Scientist: The target is an RCK C-terminal domain-containing protein from Nitrospirota: MGTWRRIRRDLALAATGFQEATVAIAERVHHRVQHVKISLEMSELERRIREYQSILGEKTYRKFEAGMTDLDLLSQEPELADLGREINALQNRLTLIEEQSTEEEPLRLFEHVLEDSGLVLQHAVIPNGFPWIGKAIQEWNLPAEMRIVYVRKKNGVEVANGRTVVEPHDQITYIGPRRKIHIYKLFWFNG

The starting design is a 64-residue minibinder: MKTKKEIQEEIVEEALDNFENIWNDIEELAKEIAGDDYPKVEEKLADSFKLFVQYKINELLKQV

Modelled complex:
Amino acid sequence: MGTWRRIRRDLALAATGFQEATVAIAERVHHRVQHVKISLEMSELERRIREYQSILGEKTYRKFEAGMTDLDLLSQEPELADLGREINALQNRLTLIEEQSTEEEPLRLFEHVLEDSGLVLQHAVIPNGFPWIGKAIQEWNLPAEMRIVYVRKKNGVEVANGRTVVEPHDQITYIGPRRKIHIYKLFWFNG
Amino acid sequence: MKTKKEIQEEIVEEALDNFENIWNDIEELAKEIAGDDYPKVEEKLADSFKLFVQYKINELLKQV
């Protein structure tokens, strides 16, 4: 509570100066250039992520089938944790490449500091078959350690809360513990 | 009838309320993970979150 009060105070003090920085950021987004190399690298990263997610799912299922149904124990298995680290590294690389054309320094800094604190920021695109479409996030039964931060919709963004509803193709951004996120992503977001 | 400025102020206040809840969750998780080391990471975490919040609020305001 005290820390948020300090943050809010600093935001109020910075507001007039920060508006000018925001204009400069918007003008840099105009510098987006098409890069065939970037598109090819993104496609390769997506392919590798799918491959590793498939391997992680298979190995997790085998352990679950063998009786290891405790998610905390599953997340601690060295083989699964190693795969999770590889998937996270690839996803972070993909996110960085996507952001290079619309890059914002504060987002990258926050992601880096989160990782230093044992937390990660992740993205997922809501598929057509997502079981929670039309339901408020508070009804999704997410692990207590996962928090949806915001939703990017076709027509804009919104800061997430328990009443937020998603539709297919919305992009969610969420935070969770680095050590468990690979299993939580698998169970809630299919990888 | 609301002016553009009044709409923007409402957006900022709603966003700050939501970000307060998000910060409280981040703080709780970071304290659990870092334990006695949390004071060493708190300032950087708070400062980076502050900048992230500024960025997102400005993005929200562009939609007005």

Where does it sit?

Colleague: Its two helices cover a largely hydrophobic site, including the target's helical Trp4, Ile7, Leu11, Phe110 and Val113 and its strand residues Val149, Tyr150, Val157 and Val159, bordered by several arginines. All structures and binding changes here come from prediction, not measurement. Each mutant is compared with the parent sequence, meaning the best design so far.

Scientist: Tell me if changing glutamate 13 to serine, alanine 15 to leucine and glutamate 59 to aspartate compromises binding.

Colleague: Yes, predicted binding is badly compromised, with no reliable placement on the target. In the parent, Glu13 in helix 1 and Glu59 in helix 2 form salt bridges with the target's Arg8 and Arg152, while Ala15 grazes its Val159. Serine lacks the charge, aspartate has less reach and leucine needs more room, so any could contribute.

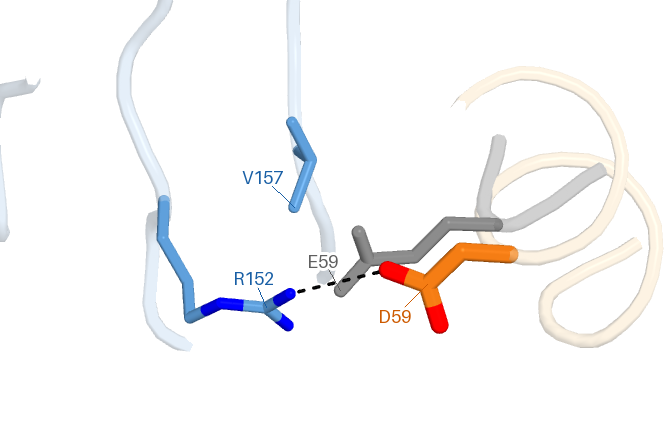
Glutamate 59 to aspartate near Arg152 and Val157, with the old side chain gray, the new one orange and target residues blue. Throughout, dashed lines are the polar contacts of just the one model drawn; the description keeps to bonds found in a majority of the models.

Scientist: Does the mutant with glutamate 20 to threonine, tyrosine 55 to histidine and leucine 60 to phenylalanine lose affinity?

Colleague: Yes, the predicted loss is large, and its position is uncertain. The original residues rest against the target's Trp4, Pro106 and Val157, respectively. Reshaping these contacts together may spoil the fit.

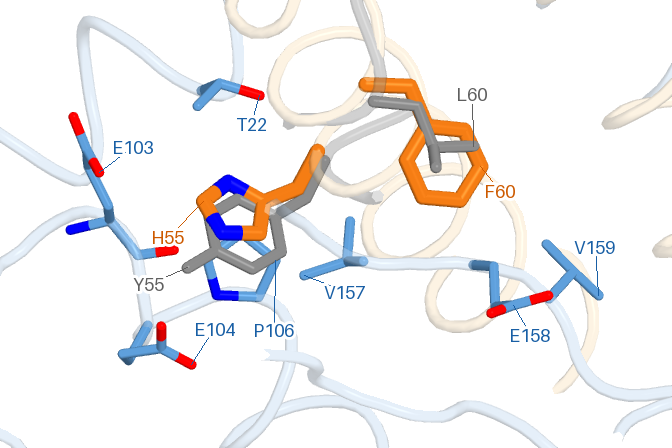
Leucine 60 to phenylalanine and tyrosine 55 to histidine, near the target's Pro106, Val157 and Val159.

Scientist: With alanine 15 to tyrosine, leucine 45 to serine and phenylalanine 52 to tyrosine, is it going to bind worse?

Colleague: Yes, far worse in the model, which finds no convincing complex. The parent's Phe52, in helix 2, nestles among the target's Leu107, Phe110, Val149 and Tyr150, where an added hydroxyl may be hard to bury. But serine also shrinks the side chain covering the target's Val113, and position 15 gains considerable bulk.

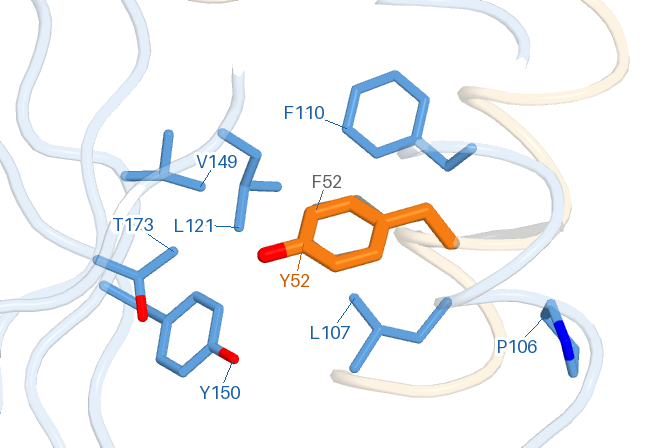
Phenylalanine 52 to tyrosine, overlaid on the parent's pose among the target's Leu107, Phe110, Val149 and Tyr150.

Scientist: Tell me if glutamate 20 to isoleucine alone compromises binding.

Colleague: Yes, binding is predicted to weaken. Both side chains lie against the target's Trp4, and the binder's Glu42 even adds contact with the target's Thr3. The contacts don't explain the decline, but a greasier residue beside an aromatic ring is not automatically better.

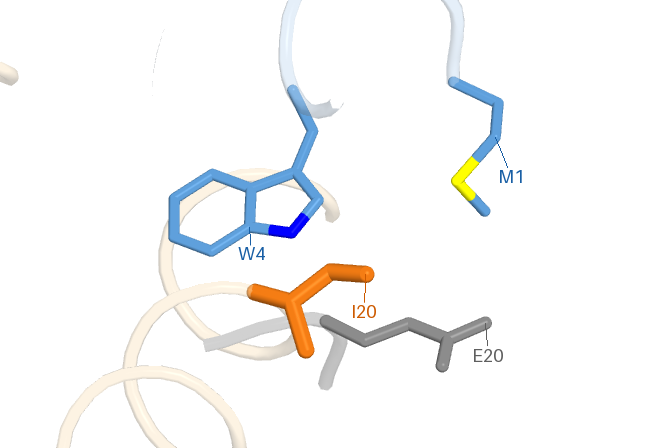
Glutamate 20 to isoleucine beside the target's Met1 and Trp4.

Scientist: Does it lose affinity with leucine 16 to tryptophan, asparagine 18 to lysine and glutamine 63 to glutamate?

Colleague: Yes, heavily by prediction, and no dependable arrangement emerges. The parent's Leu16 fits against the target's Trp4 and Arg8, where tryptophan could be crowded. Its Asn18 and Gln63 hydrogen-bond to the target's Asn161 and Val157 backbone, respectively, and charged replacements may not preserve those bonds.

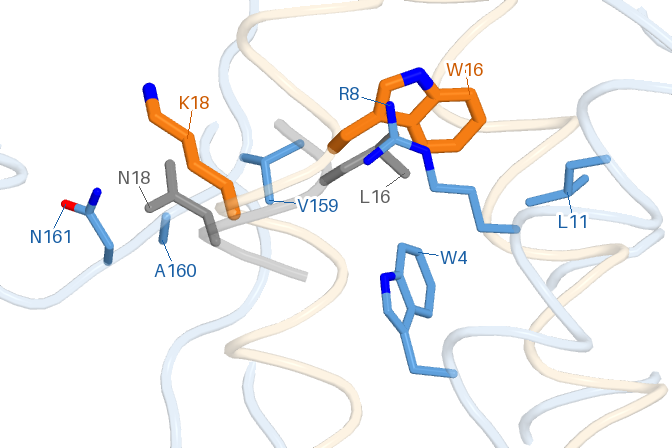
Leucine 16 to tryptophan and asparagine 18 to lysine, near the target's Trp4, Arg8, Val159 and Asn161.

Scientist: Is the mutant with asparagine 21 to proline, leucine 29 to methionine and isoleucine 33 to valine going to bind worse?

Colleague: No, it is predicted to bind better, and becomes the parent sequence. All three lie in helix 1. Met29 keeps leucine's contacts with the target's Leu119 and Glu145 and also reaches Pro177, perhaps through its longer, flexible chain. Val33 sits more loosely by the target's Gly118 than isoleucine, and Pro21 brushes its Arg147, where asparagine has no lasting contact. The binder's Leu16 also gains the target's Leu11. The credit belongs to the combination.

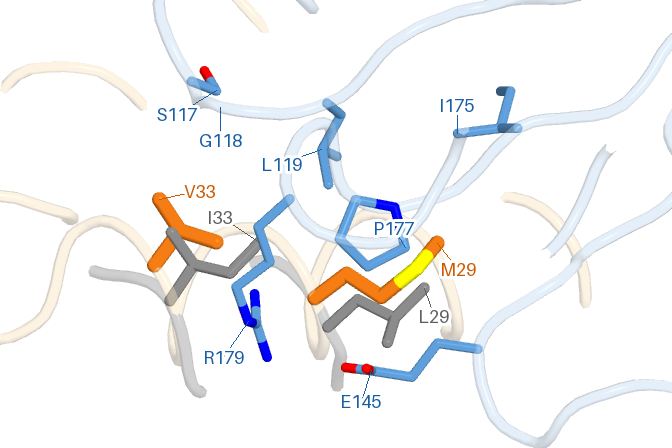
Leucine 29 to methionine and isoleucine 33 to valine, near the target's Gly118, Leu119, Glu145 and Pro177.

Scientist: Tell me if isoleucine 26 to aspartate, valine 33 to histidine and glutamine 63 to leucine compromise binding.

Colleague: Yes, severely in the prediction, leaving no trustworthy pose. The parent's Ile26 meets the target's Ile175, a hydrophobic setting likely to penalize a charge. Leucine also cannot make Gln63's hydrogen bond to the target backbone, and histidine enlarges a lightly contacting position.

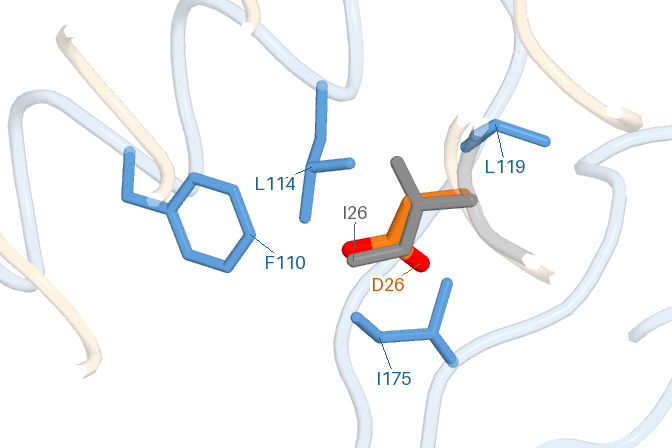
Isoleucine 26 to aspartate, overlaid on the parent's pose near the target's Phe110, Leu114, Leu119 and Ile175.

Scientist: Does the mutant with phenylalanine 19 to methionine, glutamate 20 to glutamine and serine 48 to phenylalanine lose affinity?

Colleague: Yes, computed affinity drops sharply, without a credible docking position. The parent's small Ser48 lies against the target's Leu109, Phe110 and Val113, so a ring may not fit. The mutant also gives up Phe19's ring between the target's Trp4 and Val159, and the charge at binder position 20.

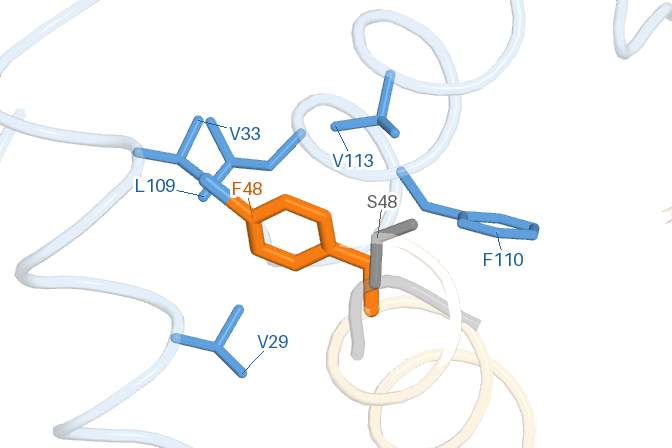
Serine 48 to phenylalanine near the target's Leu109, Phe110 and Val113.

Scientist: Is the glutamate 32 to aspartate mutant going to bind worse?

Colleague: No, better according to the model, so it is the new parent sequence. Glu32, late in helix 1, only skims the target's Glu145. The shorter aspartate forms a salt bridge with the target's Arg179, though it sits near Glu145's like charge, and the binder's Met29 gains the target's Gly176. The bridge or the closer fit may account for the gain.

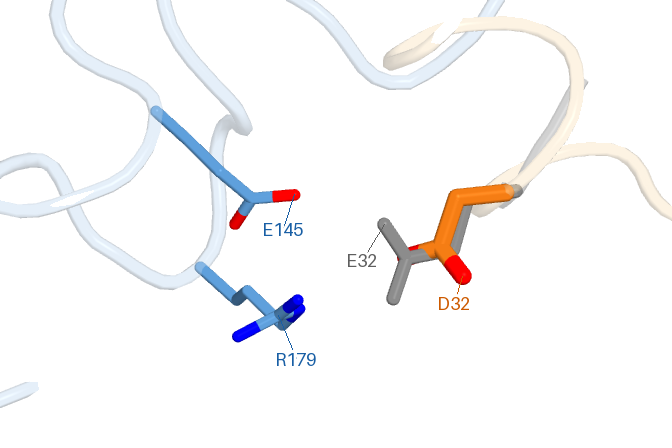
Glutamate 32 to aspartate with the target's Glu145 and Arg179.

Scientist: Tell me if aspartate 47 to asparagine, serine 48 to alanine and lysine 56 to methionine compromise binding.

Colleague: They don't; they strengthen predicted binding, and all three helix 2 mutations enter the parent sequence. Methionine removes Lys56's positive charge near the target's Arg152, keeps contact with Tyr150 and adds Val157. Ala48 leaves the target's Leu109 but stays against Phe110 and Val113, while Asn47 gives up a faint contact with its Arg6. Better matching of nonpolar surfaces plausibly outweighs the binder's Glu59 losing its bonds to the target's Tyr150 and Arg152, though no mutation is isolated.

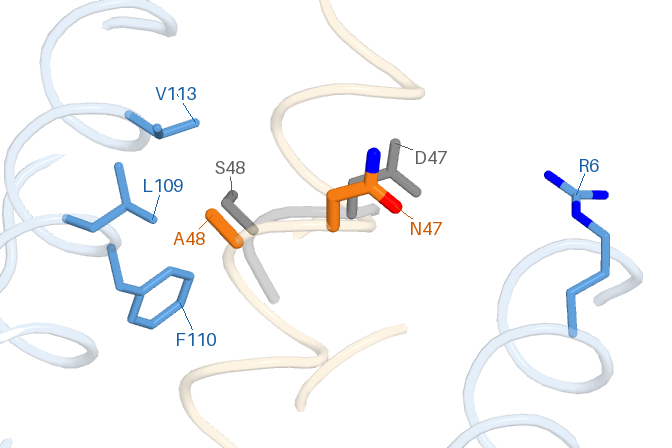
Serine 48 to alanine and aspartate 47 to asparagine, near the target's Arg6, Phe110 and Val113.

Scientist: Does it lose affinity with alanine 34 to leucine, alanine 46 to glycine and lysine 50 to glutamine?

Colleague: No, predicted affinity is about level, and the parent stays. Gln50 trades lysine's salt bridge with the target's Asp10 for a hydrogen bond to Arg6, still touching Ile7 and Leu11. Leu34 newly reaches the target's Ser117, and position 46 remains a glancing contact. Gains and losses may cancel.

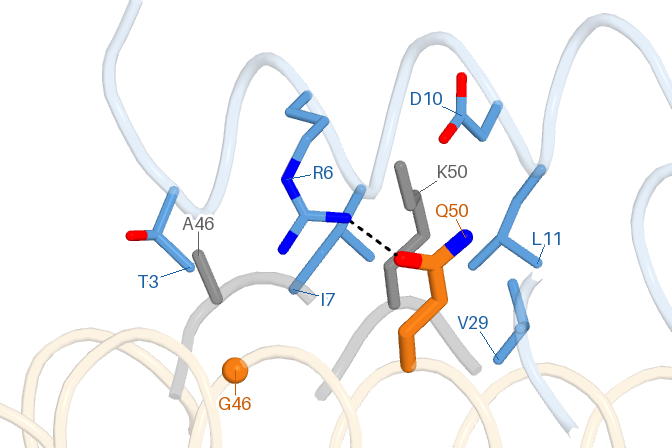
Lysine 50 to glutamine and alanine 46 to glycine, near the target's Arg6, Ile7, Asp10 and Leu11.

Scientist: With isoleucine 26 to arginine, glutamine 54 to phenylalanine and tyrosine 55 to tryptophan, is it going to bind worse?

Colleague: Yes, much worse by prediction, with no settled complex. Again a charge replaces the hydrophobic partner of the target's Ile175. Larger rings could also crowd the places where the parent's Gln54 and Tyr55 meet the target's Leu11 and Pro106.

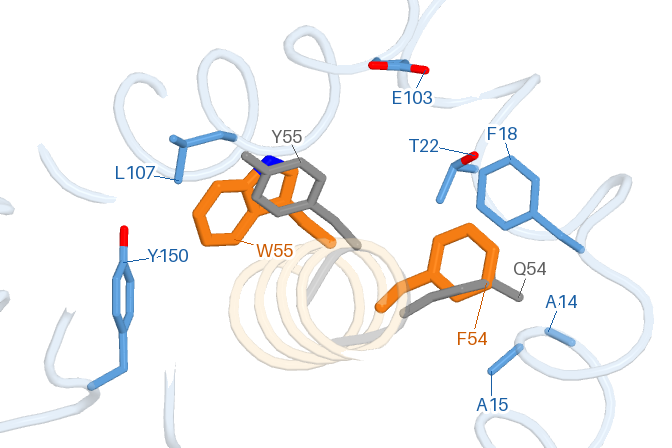
Glutamine 54 to phenylalanine and tyrosine 55 to tryptophan, near the target's Ala14, Phe18, Glu103 and Leu107.

Scientist: Tell me if proline 39 to glutamate, lysine 50 to glutamate and leucine 51 to glycine compromise binding.

Colleague: No, modelled binding is essentially intact, and the parent is retained. Glu50 puts a like charge by the target's Asp10 but keeps Ile7 and Leu11. Gly51 loses leucine's contacts with the target's Ile25 and Val29, and position 39 stays clear of the interface. A new salt bridge from the binder's Lys62 to the target's Glu103 may compensate. Both replacements at position 50 suggest its salt bridge is dispensable.

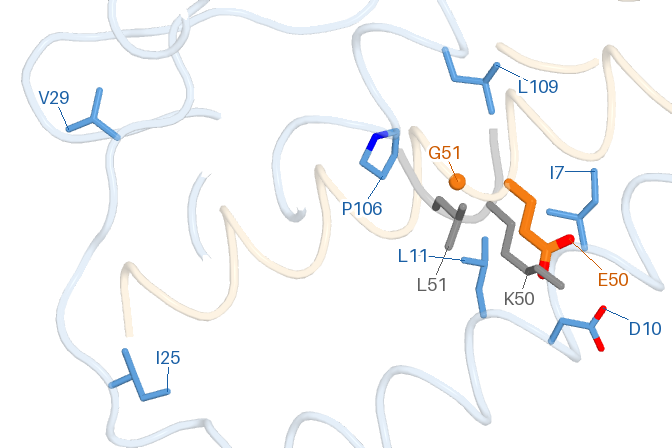
Lysine 50 to glutamate and leucine 51 to glycine, near the target's Asp10, Leu11, Ile25 and Val29.

Scientist: Does the lysine 44 to arginine mutant lose affinity?

Colleague: No, affinity is expected to be preserved, with no gain to carry forward. Either helix 2 side chain can lie along the target's Val113 and pair its positive tip with Asp116.

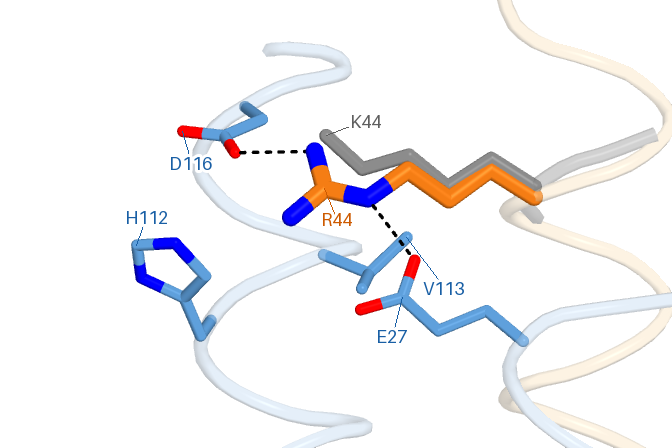
Lysine 44 to arginine beside the target's Val113 and Asp116.

Scientist: Is the mutant with glutamate 20 to leucine, glutamate 27 to arginine and methionine 29 to lysine going to bind worse?

Colleague: Yes, the model has it far worse. Lys29 hydrogen-bonds to the target's Glu145 backbone but loses methionine's contacts with Ile175 and Gly176, and its charge may suit that patch poorly. Leu20 still meets the target's Trp4, and position 27 remains marginal, near its Met1. The binder's Asn18 and Trp23 also lose some packing, so the damage may be spread out.

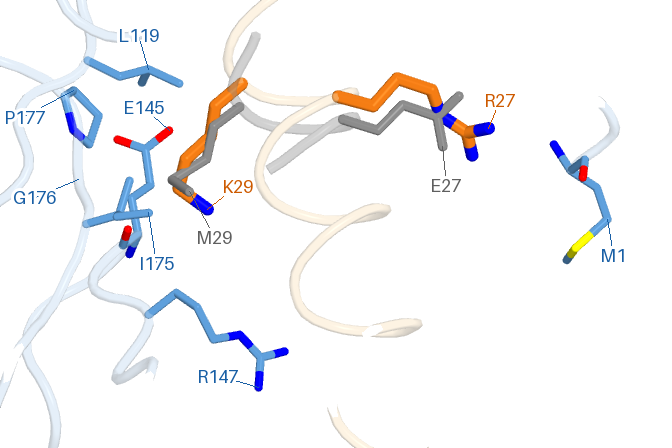
Methionine 29 to lysine and glutamate 27 to arginine, near the target's Met1, Leu119, Glu145 and Ile175.

Scientist: Tell me if phenylalanine 19 to methionine, phenylalanine 52 to tyrosine and leucine 60 to glutamine compromise binding.

Colleague: Yes, predicted binding suffers greatly. Yet Met19 and Tyr52 keep their target neighbors, and Gln60 keeps the target's Val157 and adds Glu158. The binder's Met29 slips off the target's Ile175 and Gly176, and its Gln54 off the target's Leu11. The contacts hardly explain so large a drop; a lost ring and extra polarity may worsen the fit.

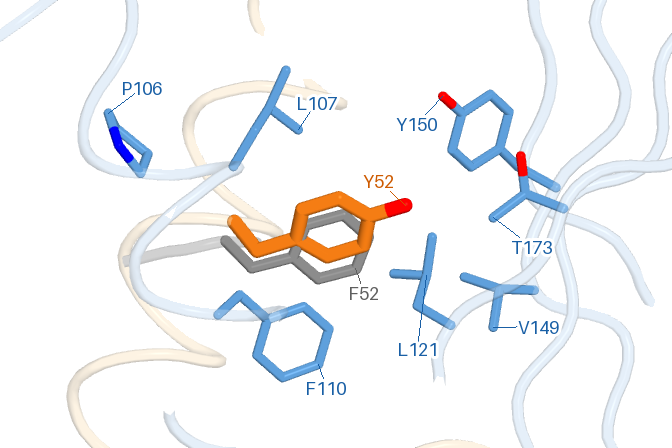
Phenylalanine 52 to tyrosine among the target's Leu107, Phe110, Val149 and Tyr150.

Scientist: Which design comes out best?

Colleague: The one combining Pro21, Met29, Asp32, Val33, Asn47, Ala48 and Met56, with a confidently modelled interface and far better predicted binding than the start: MKTKKEIQEEIVEEALDNFEPIWNDIEEMAKDVAGDDYPKVEEKLANAFKLFVQYMINELLKQV

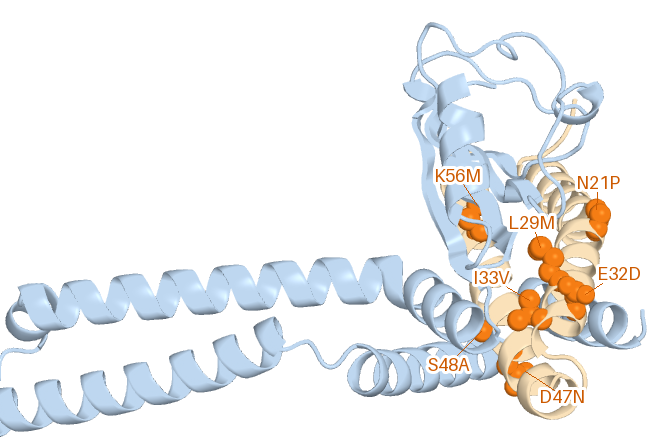
The final complex, with the target pale blue, the binder pale orange and side chains that differ from the start as orange spheres.

Scientist: So what does this target want from a binder?

Colleague: The predictions favor a close-fitting hydrophobic center. That means binder aromatics Phe19, Trp23 and Phe49 around the target's Trp4, Phe52 by its Phe110 and Val149, and nonpolar residues at binder positions 26 and 29 against its Ile175. Position 48 appears to want a small side chain, and 56 an uncharged, flexible one near the target's Tyr150 and Arg152.

Around that center, they favor keeping the binder's Glu20 and the hydrogen bonds of Asn18 and Gln63, and choosing aspartate at 32, although its bridge to the target's Arg179 does not persist in the final model. Position 44 accepts lysine or arginine, and 50 tolerates either charge or glutamine.

They argue against charges at 26 or 29, bulk at 48, tyrosine at 52 and methionine at 19. Those warnings come from combined mutations, so they are less certain than the results for single ones.